Side-chain replacements in a minibinder for a halobacterial enzyme

The target is a probable inosine/xanthosine triphosphatase from Halobacteria, or possibly one domain of it.

Target sequence: MDVAVGSTNPVKIDAVERTLDQFEPTVMAVSVDSGVPEQPWSIEETVTGAETRARRALEATDADYGVGLEGGVARLEGVPGLSLIMWAAVTDGERIERGGGPTLSLPDDVATRLADGAELGPVMDDRLGTDGIAEDDGAAGVLTAGLTSRTQALGEAVACAFGPFIAASDDRRSTAEGRNS

Starting minibinder: MTEEEVYEAFEEYMEEFRENGYYDPSDFDINSLEFYGYVFVYYFRRDENGKPYLEILSIRPARR

Predicted structure:
């Protein structure tokens, strides 16, 4: 299984490798333009960015799948305030599937700073303070006191986007592995 | 490798990301990555030209 990820961010590569570990993937990083603003402000923009990265990663390589991961924020109907979101897209060149990670409600002070142009890293660093809390992974880790993490959130998005391809190939994979030793 | 050697190797490794130029908001979130037996917690800041530079918040052994 050859997988091209439309990002050189090592955290995204690691998330794909870990989530797909049972398939012994060969994962390659490809720097691609997402086609959306650096700060997506809707589910639509976030998913579009993930889809564009997936398509461009596949186009630039001879991989079996292209994968895109995109973070963003959104105001969701029925949910007060601003939410942090993460979406993945996976394509094999004939179809594209999508999956979302967890949705995290942002405290009002965080949402205000993001709306004013601040980035998550500095904002979360300010909230961590100085004492060992820096062990948390991303805004997801900081805001949940480690009940989840950015690594877990990324993995869930990847799993959800890949699910349709894995479930569809189960019969073929099971047949190939049907030989008992 | 000593911790100091791993730290320097991590900075060199992150230099490739810093120069590639295609980012999203998650790239500027706090990141956690295991590298040569250590866990690095870090994020990128932007300079006045919009270029990212690395800020390491902590480093610890991956186990213990």
């Amino acid at each position: 299984m050859d997988v091209a990820v439309g990002s050189t961010n090592p955290v995204k590569i690691d998330a794909v490798e870990r989530t797909l570990d049972q398939f012994e993937p060969t994962v390659m990083a490809v720097s691609v333009d997402s086609g959306v603003p650096e700060q997506p402000w809707s589910i639509e923009e976030t998913v579009t960015g993930a889809e564009t990265r997936a398509r461009r990663a596949l186009e630039a390589t001879d991989a079996d799948y292209g994968v895109g991961l995109e973070g963003g924020v959104a105001r969701l109907e029925g949910v007060p305030g601003l939410s942090l979101i993460m979406w993945a897209a996976v394509t094999d060149g004939e179809r594209i599937e999508r999956g979302g990670g967890p949705t995290l409600s942002l405290p009002d002070d965080v949402a205000t700073r993001l709306a004013d142009g601040a980035e998550l890293g500095p904002v979360m660093d300010d909230r961590l303070g100085t004492d060992g809390i820096a062990e948390d992974d991303g805004a997801a880790g900081v805001l949940t006191a480690g009940l989840t993490s950015r690594t877990q959130a990324l993995g869930e998005a990847v799993a959800c986007a890949f699910g349709p391809f894995i479930a569809a190939s189960d019969d073929r994979r099971s047949t190939a592995e049907g030989r008992n030793s | 490798m000593t911790e100091e050697e791993v730290y320097e190797a991590f900075e060199e490794y992150m230099e490739e990301f810093r120069e590639n130029g295609y980012y999203d908001p998650s790239d500027f979130d706090i990141n956690s990555l295991e590298f040569y037996g250590y866990v690095f917690v870090y994020y990128f800041r932007r300079d006045e030209n919009g270029k990212p530079y690395l800020e390491i918040l902590s480093i610890r052994p991956a186990r213990r």

Every structure and binding outcome here is computed, and nothing has been measured.

1. Once Tyr22Ile is made in the starting binder, the predicted interaction with the target is strengthened. The loop tyrosine lies against target Ser31, Val32 and Asp33. Isoleucine keeps the latter two, and its backbone gains a hydrogen bond to target Arg53, while binder Leu33 reaches target Val11 and Asp14. A compact, branched side chain may let the loop settle more closely. This design becomes the baseline.

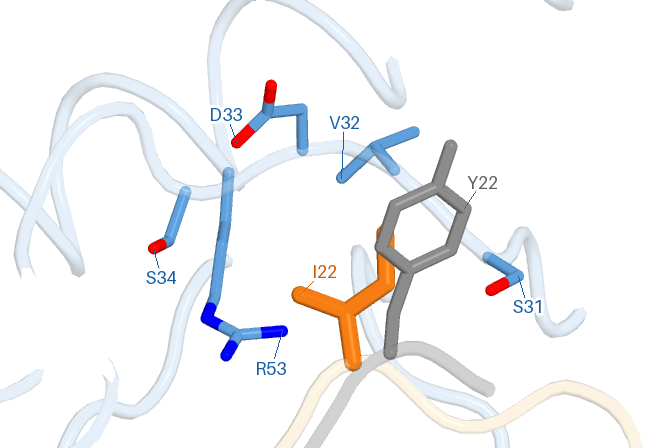
Tyr22Ile near target Ser31, Val32, Asp33 and Arg53, with the old side chain gray, the new one orange and target residues blue. The close-ups each come from a single predicted structure, whose polar contacts are dashed; the description keeps to bonds found in a majority of the models.

2. The pair Glu34Leu and Arg45Tyr is likely a setback. Binder position 34, in the first strand, makes no lasting target contact with either side chain. In the second strand, Arg45 only grazes target Pro122 and Asp125, whereas tyrosine rests on Pro122. Contacts shift elsewhere, with binder Met14 leaving target Pro10 and Ile22 leaving Val32. Removing a positive charge near Asp125 may matter, but the two effects cannot be separated. The baseline stays.

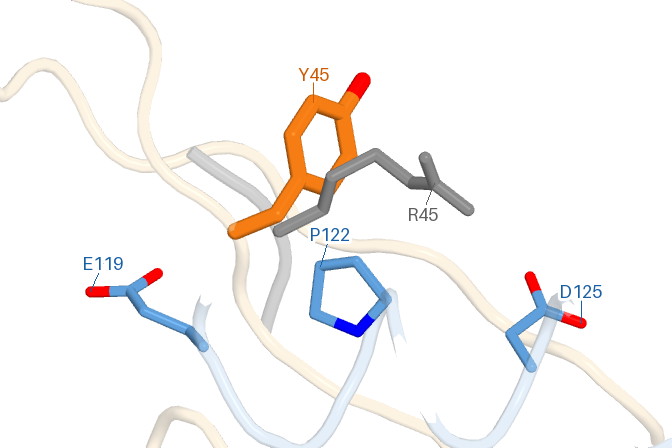
Arg45Tyr beside target Glu119, Pro122 and Asp125.

3. Consider Phe17Ala. It is predicted to hurt binding. From the binder's helix, the phenyl ring covers target Thr8, Asn9 and Pro10, which alanine is too short to reach. Binder Asn20 and Ile22 also lose backbone hydrogen bonds to target Ser31 and Arg53, suggesting that the ring helps seat the adjoining loop. Phe17 is retained.

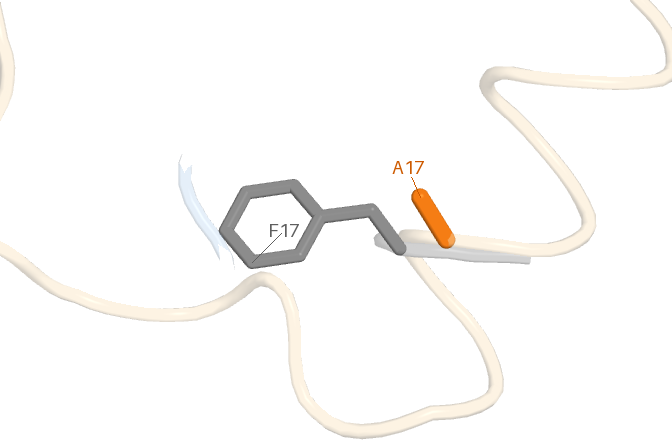
Phe17Ala, with the old binder laid onto the new pose and no target residue close enough to draw.

4. Once Pro25Ala and Glu55Lys are made, the modelled interaction is strengthened. In the binder loop, proline touches target Glu38, Gln39, Pro40 and Gly72. Alanine keeps Gln39 and forms a backbone-to-backbone hydrogen bond with Glu38, plausibly using the amide hydrogen that proline lacks. In the third strand, lysine turns an unfavorable approach between Glu55 and target Asp125 into a salt bridge. Either change could account for the gain, and both enter the baseline.

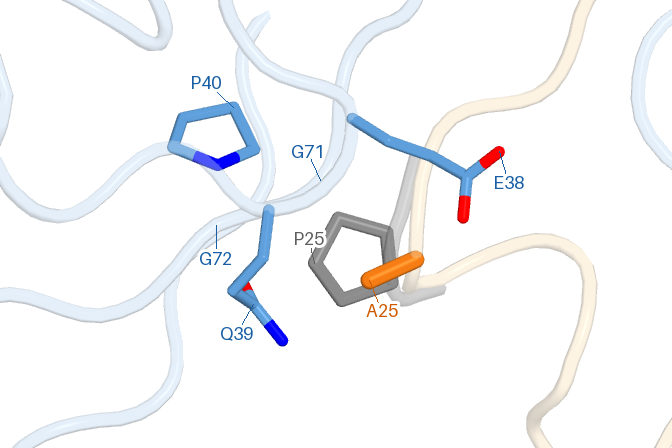
Pro25Ala beside target Glu38, Gln39, Pro40 and Gly72.

5. Phe28Gly is likely a major setback. In the baseline, this loop phenylalanine leans on target Glu119 and makes a backbone hydrogen bond with Gly121. The glycine variant cannot be placed reliably on the target, so its contacts are unknown. Losing the ring and adding backbone freedom may unsettle the loop. Phe28 stays.

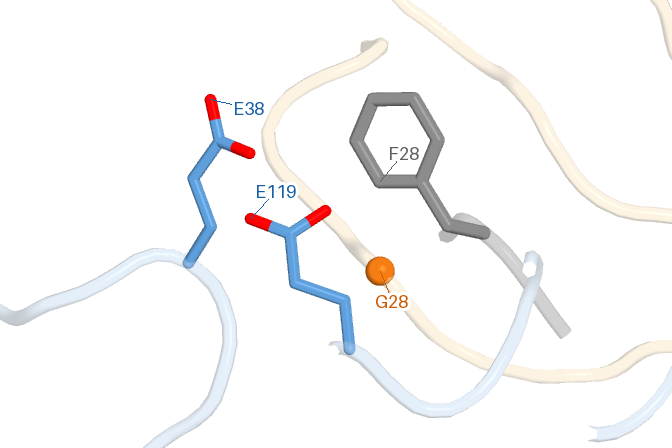
Phe28Gly near target Glu38 and Glu119.

6. Take Asp27Arg together with Lys55Met. They are predicted to hurt binding severely, and no trustworthy arrangement of the complex emerges. The binder's loop residue Asp27 hydrogen-bonds to target Asn9 and forms a salt bridge with Lys12. Arginine would bring a longer, positive side chain to that lysine, while methionine cannot keep the salt bridge from binder position 55 to target Asp125. Either loss could be responsible, and neither replacement is kept.

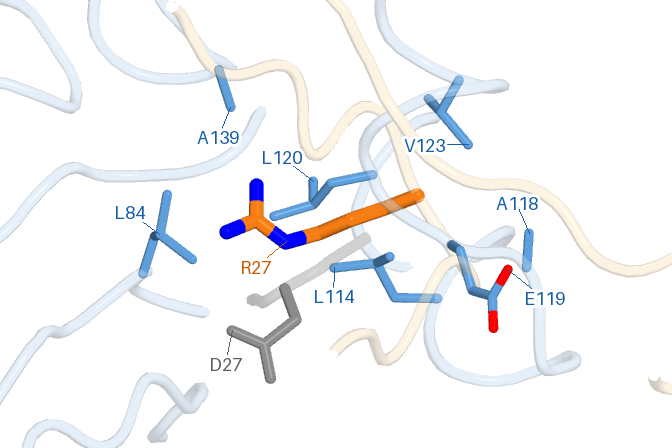
Asp27Arg, with the variant laid onto the earlier design's pose, near target Leu114, Glu119, Leu120 and Ala139.

7. Once Asp24Glu and Tyr43Phe are made, the predicted interaction is badly undermined. Binder Asp24, in the loop, pairs with target Lys12 and hydrogen-bonds to the Gly71 backbone, although it sits near the like-charged Glu70. The longer glutamate keeps Lys12 but turns toward target Ser7, Thr8 and Arg53. In the second strand, phenylalanine still touches target Asp125, but gives up the tyrosine's hydrogen bond to it and the contacts with Gly121 and Pro122. Binder Ala25 and Asp29 also lose hydrogen bonds to the target backbone, so the new contacts may come at the price of a displaced loop. The baseline is unchanged.

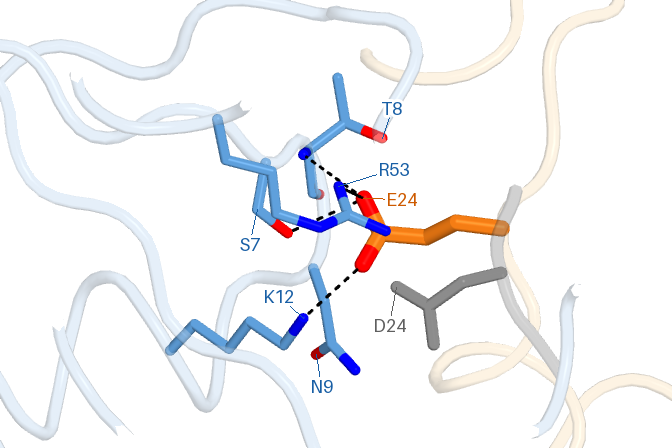
Asp24Glu, with the old binder laid onto the new pose, near target Ser7, Thr8, Lys12 and Arg53.

8. The combination of Asp24Asn and Ile59Met is likely an improvement. Asparagine keeps aspartate's length but is neutral and can donate hydrogen bonds. It trades the salt bridge with target Lys12 for a hydrogen bond, and also bonds to Glu70 and the backbones of Glu38 and Gly71. Binder position 59, in the third strand, has no persistent target contact before or after. Relief of the repulsion with Glu70 is the more evident explanation, though it is not tested alone. Both replacements are carried forward.

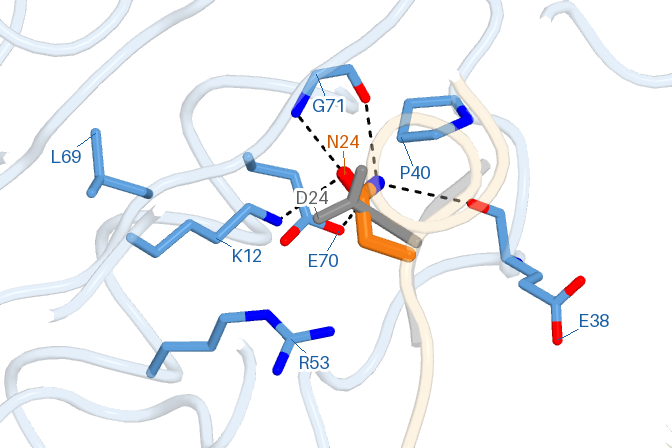
Asp24Asn among target Lys12, Glu38, Glu70 and Gly71.

9. Now consider Asn31Tyr. It is predicted to hurt binding greatly, leaving no dependable model of the complex. In the binder's first strand, Asn31 touches target Val11 and hydrogen-bonds to Arg150. An aromatic ring may be too large for a site that a short amide suits. Asn31 remains.

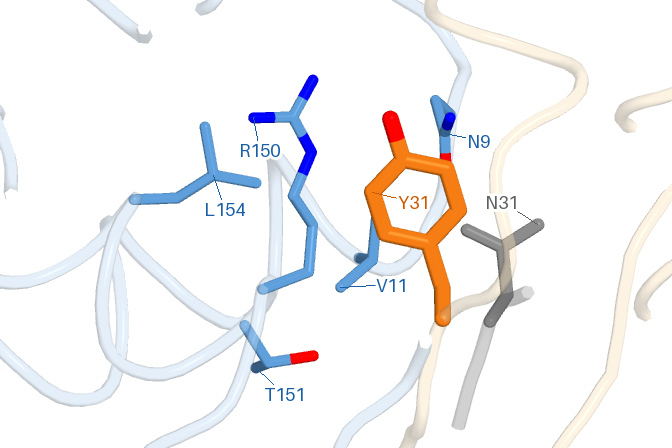
Asn31Tyr near target Asn9, Val11 and Arg150.

10. Once Ala25Glu and Leu33Ala are made, the computed interaction is severely undermined, and the binder's position becomes uncertain. Binder Ala25 bonds to the backbone of target Glu38 and touches Gln39, so glutamate would put negative charge beside an acidic residue. Shortening Leu33, in the first strand, would remove its nonpolar contact with target Pro10 and Val11. Both explanations are plausible, and the baseline stands.

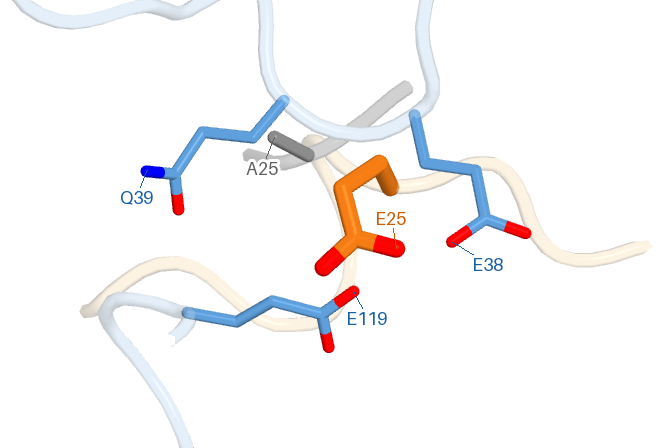
Ala25Glu near target Glu38, Gln39 and Glu119.

11. Tyr43Gln with Phe44Leu is likely a setback. Glutamine preserves the hydrogen bond to target Asp125 but loses the ring's contact with Gly121 and Pro122. Next along the binder strand, Phe44 only brushes target Glu119 and Pro122, and leucine makes no regular contact. Taken with step 7, this suggests that tyrosine supplies both a useful ring and a useful hydroxyl, although each step includes a second replacement. Neither change is adopted.

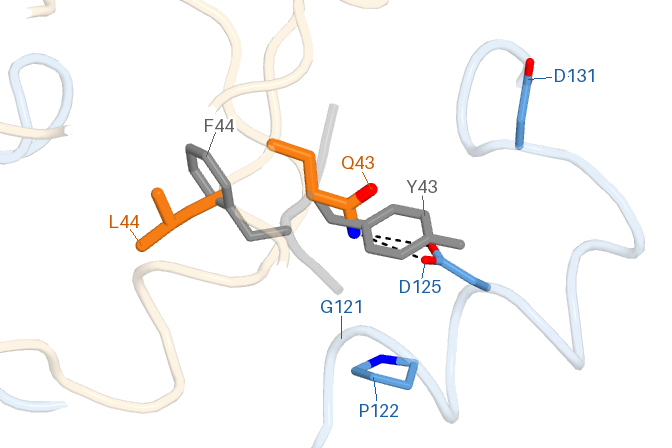
Tyr43Gln and Phe44Leu near target Gly121, Pro122 and Asp125.

12. Turn to Asp27Glu. It is predicted to hurt binding sharply, with no reliable placement of the binder. The charge is conserved, so the added methylene probably spoils the fit that lets aspartate engage target Asn9 and Lys12 together. The arginine of step 6 is also longer than aspartate, consistent with a strict limit on length. Asp27 is kept.

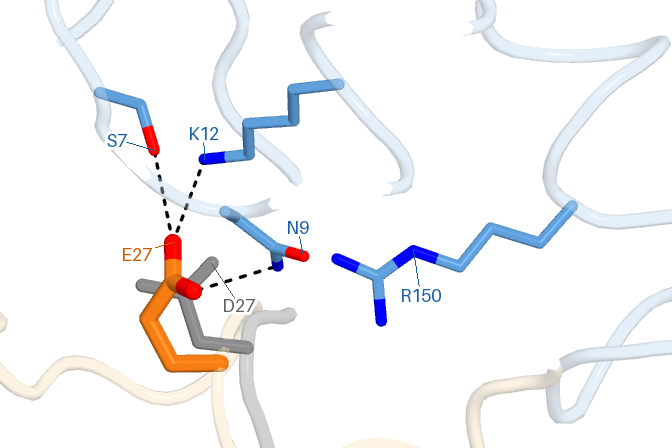
Asp27Glu near target Ser7, Asn9, Lys12 and Arg150.

13. Once Phe28Tyr and Asp29Tyr are made, the predicted interaction is greatly undermined, and the bound arrangement is left unresolved. Binder Phe28 contacts target Glu119 and Gly121. Its loop neighbor Asp29 nestles against target Leu120, Gly138 and Ala139, hydrogen-bonding to the Ala139 backbone and forming a salt bridge with Arg150. Tyrosine at 29 removes that charge and adds bulk, which seems more disruptive than a hydroxyl at 28, but the pair is not separated. The baseline holds.

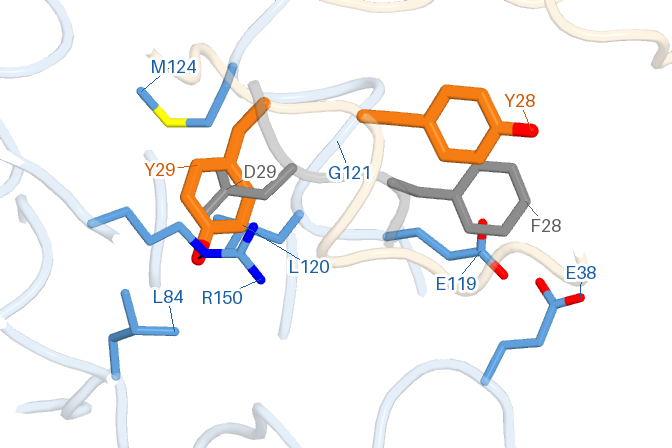
Phe28Tyr and Asp29Tyr near target Glu119, Leu120, Gly121 and Arg150.

14. The pair Tyr23Leu and Asn31Asp is likely a setback. In the binder loop, Tyr23 rests against target Glu38 and makes a backbone hydrogen bond to Arg53, while leucine only skims Glu38. Asp31 keeps target Val11 and gains a salt bridge with Arg150, but binder Asn24 loses hydrogen bonds to target Lys12 and Glu38. The new ion pair apparently cannot offset the loosened loop, though neither replacement can be blamed alone. Both are dropped.

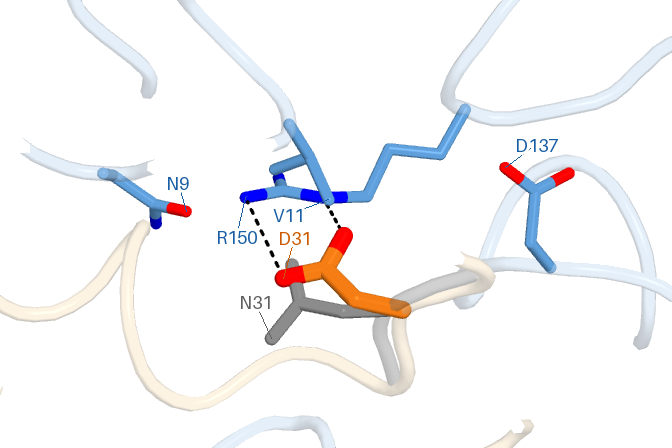
Asn31Asp near target Val11, Asp137 and Arg150.

15. Consider Ile30Tyr. It is predicted to help binding. The loop isoleucine touches target Gly121, Met124 and Gly138, with a backbone hydrogen bond to Gly138. Tyrosine instead lies against target Asp125 and Leu128 and hydrogen-bonds to Asp125. Binder Arg45 gains a bond to the target Gly121 backbone, while Tyr23 loses its contacts and Asn24 its bond to target Lys12. A ring with a polar tip seems to suit this partly acidic, partly nonpolar helix well enough to outweigh the losses. The replacement is kept.

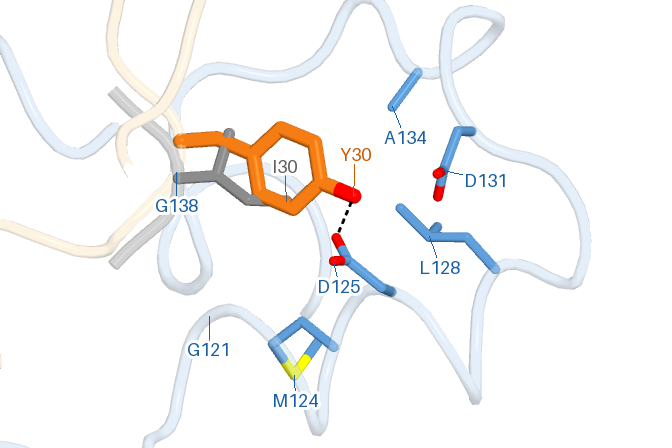
Ile30Tyr near target Met124, Asp125, Leu128 and Gly138.

The design from step 15 is the best overall. It carries Tyr22Ile, Asp24Asn, Pro25Ala, Ile30Tyr, Glu55Lys and Ile59Met, has a confidently modelled interface, and is predicted to bind far better than the starting design.

Final minibinder: MTEEEVYEAFEEYMEEFRENGIYNASDFDYNSLEFYGYVFVYYFRRDENGKPYLKILSMRPARR

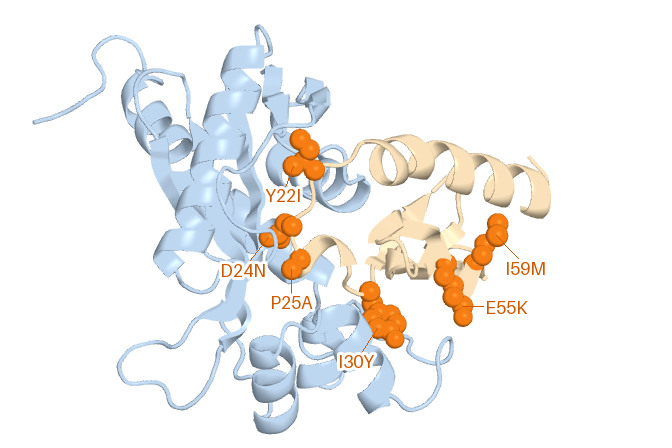
The final complex, with the target pale blue, the binder pale orange and side chains that differ from the start as orange spheres.

The predictions favor a binder whose loop carries much of the interface with short, closely fitted side chains. Asp27 serves target Asn9 and Lys12, Asp29 and Asn31 lie by target Arg150, neutral Asn24 suits target Glu70, and Ala25 allows backbone pairing with target Glu38. Around them, the models favor nonpolar contact from Ile22 to target Val32 and from Phe17 to target Thr8, Asn9 and Pro10. Acidic parts of the target are best met by donors and positive charges: Tyr30 and Arg45 at Asp125, and Arg46 at Glu38 and Glu119. Phe28 also appears worth keeping, as do Tyr43 and Lys55 more tentatively, although none is among the final model's steady contacts.

The predictions argue against lengthening Asp27, putting a ring at 31, or stripping the rings from 17 and 28. On the weaker evidence of paired replacements, they also disfavor acids at 24, 25 and 55, bulk at 29, and a shortened side chain at 33.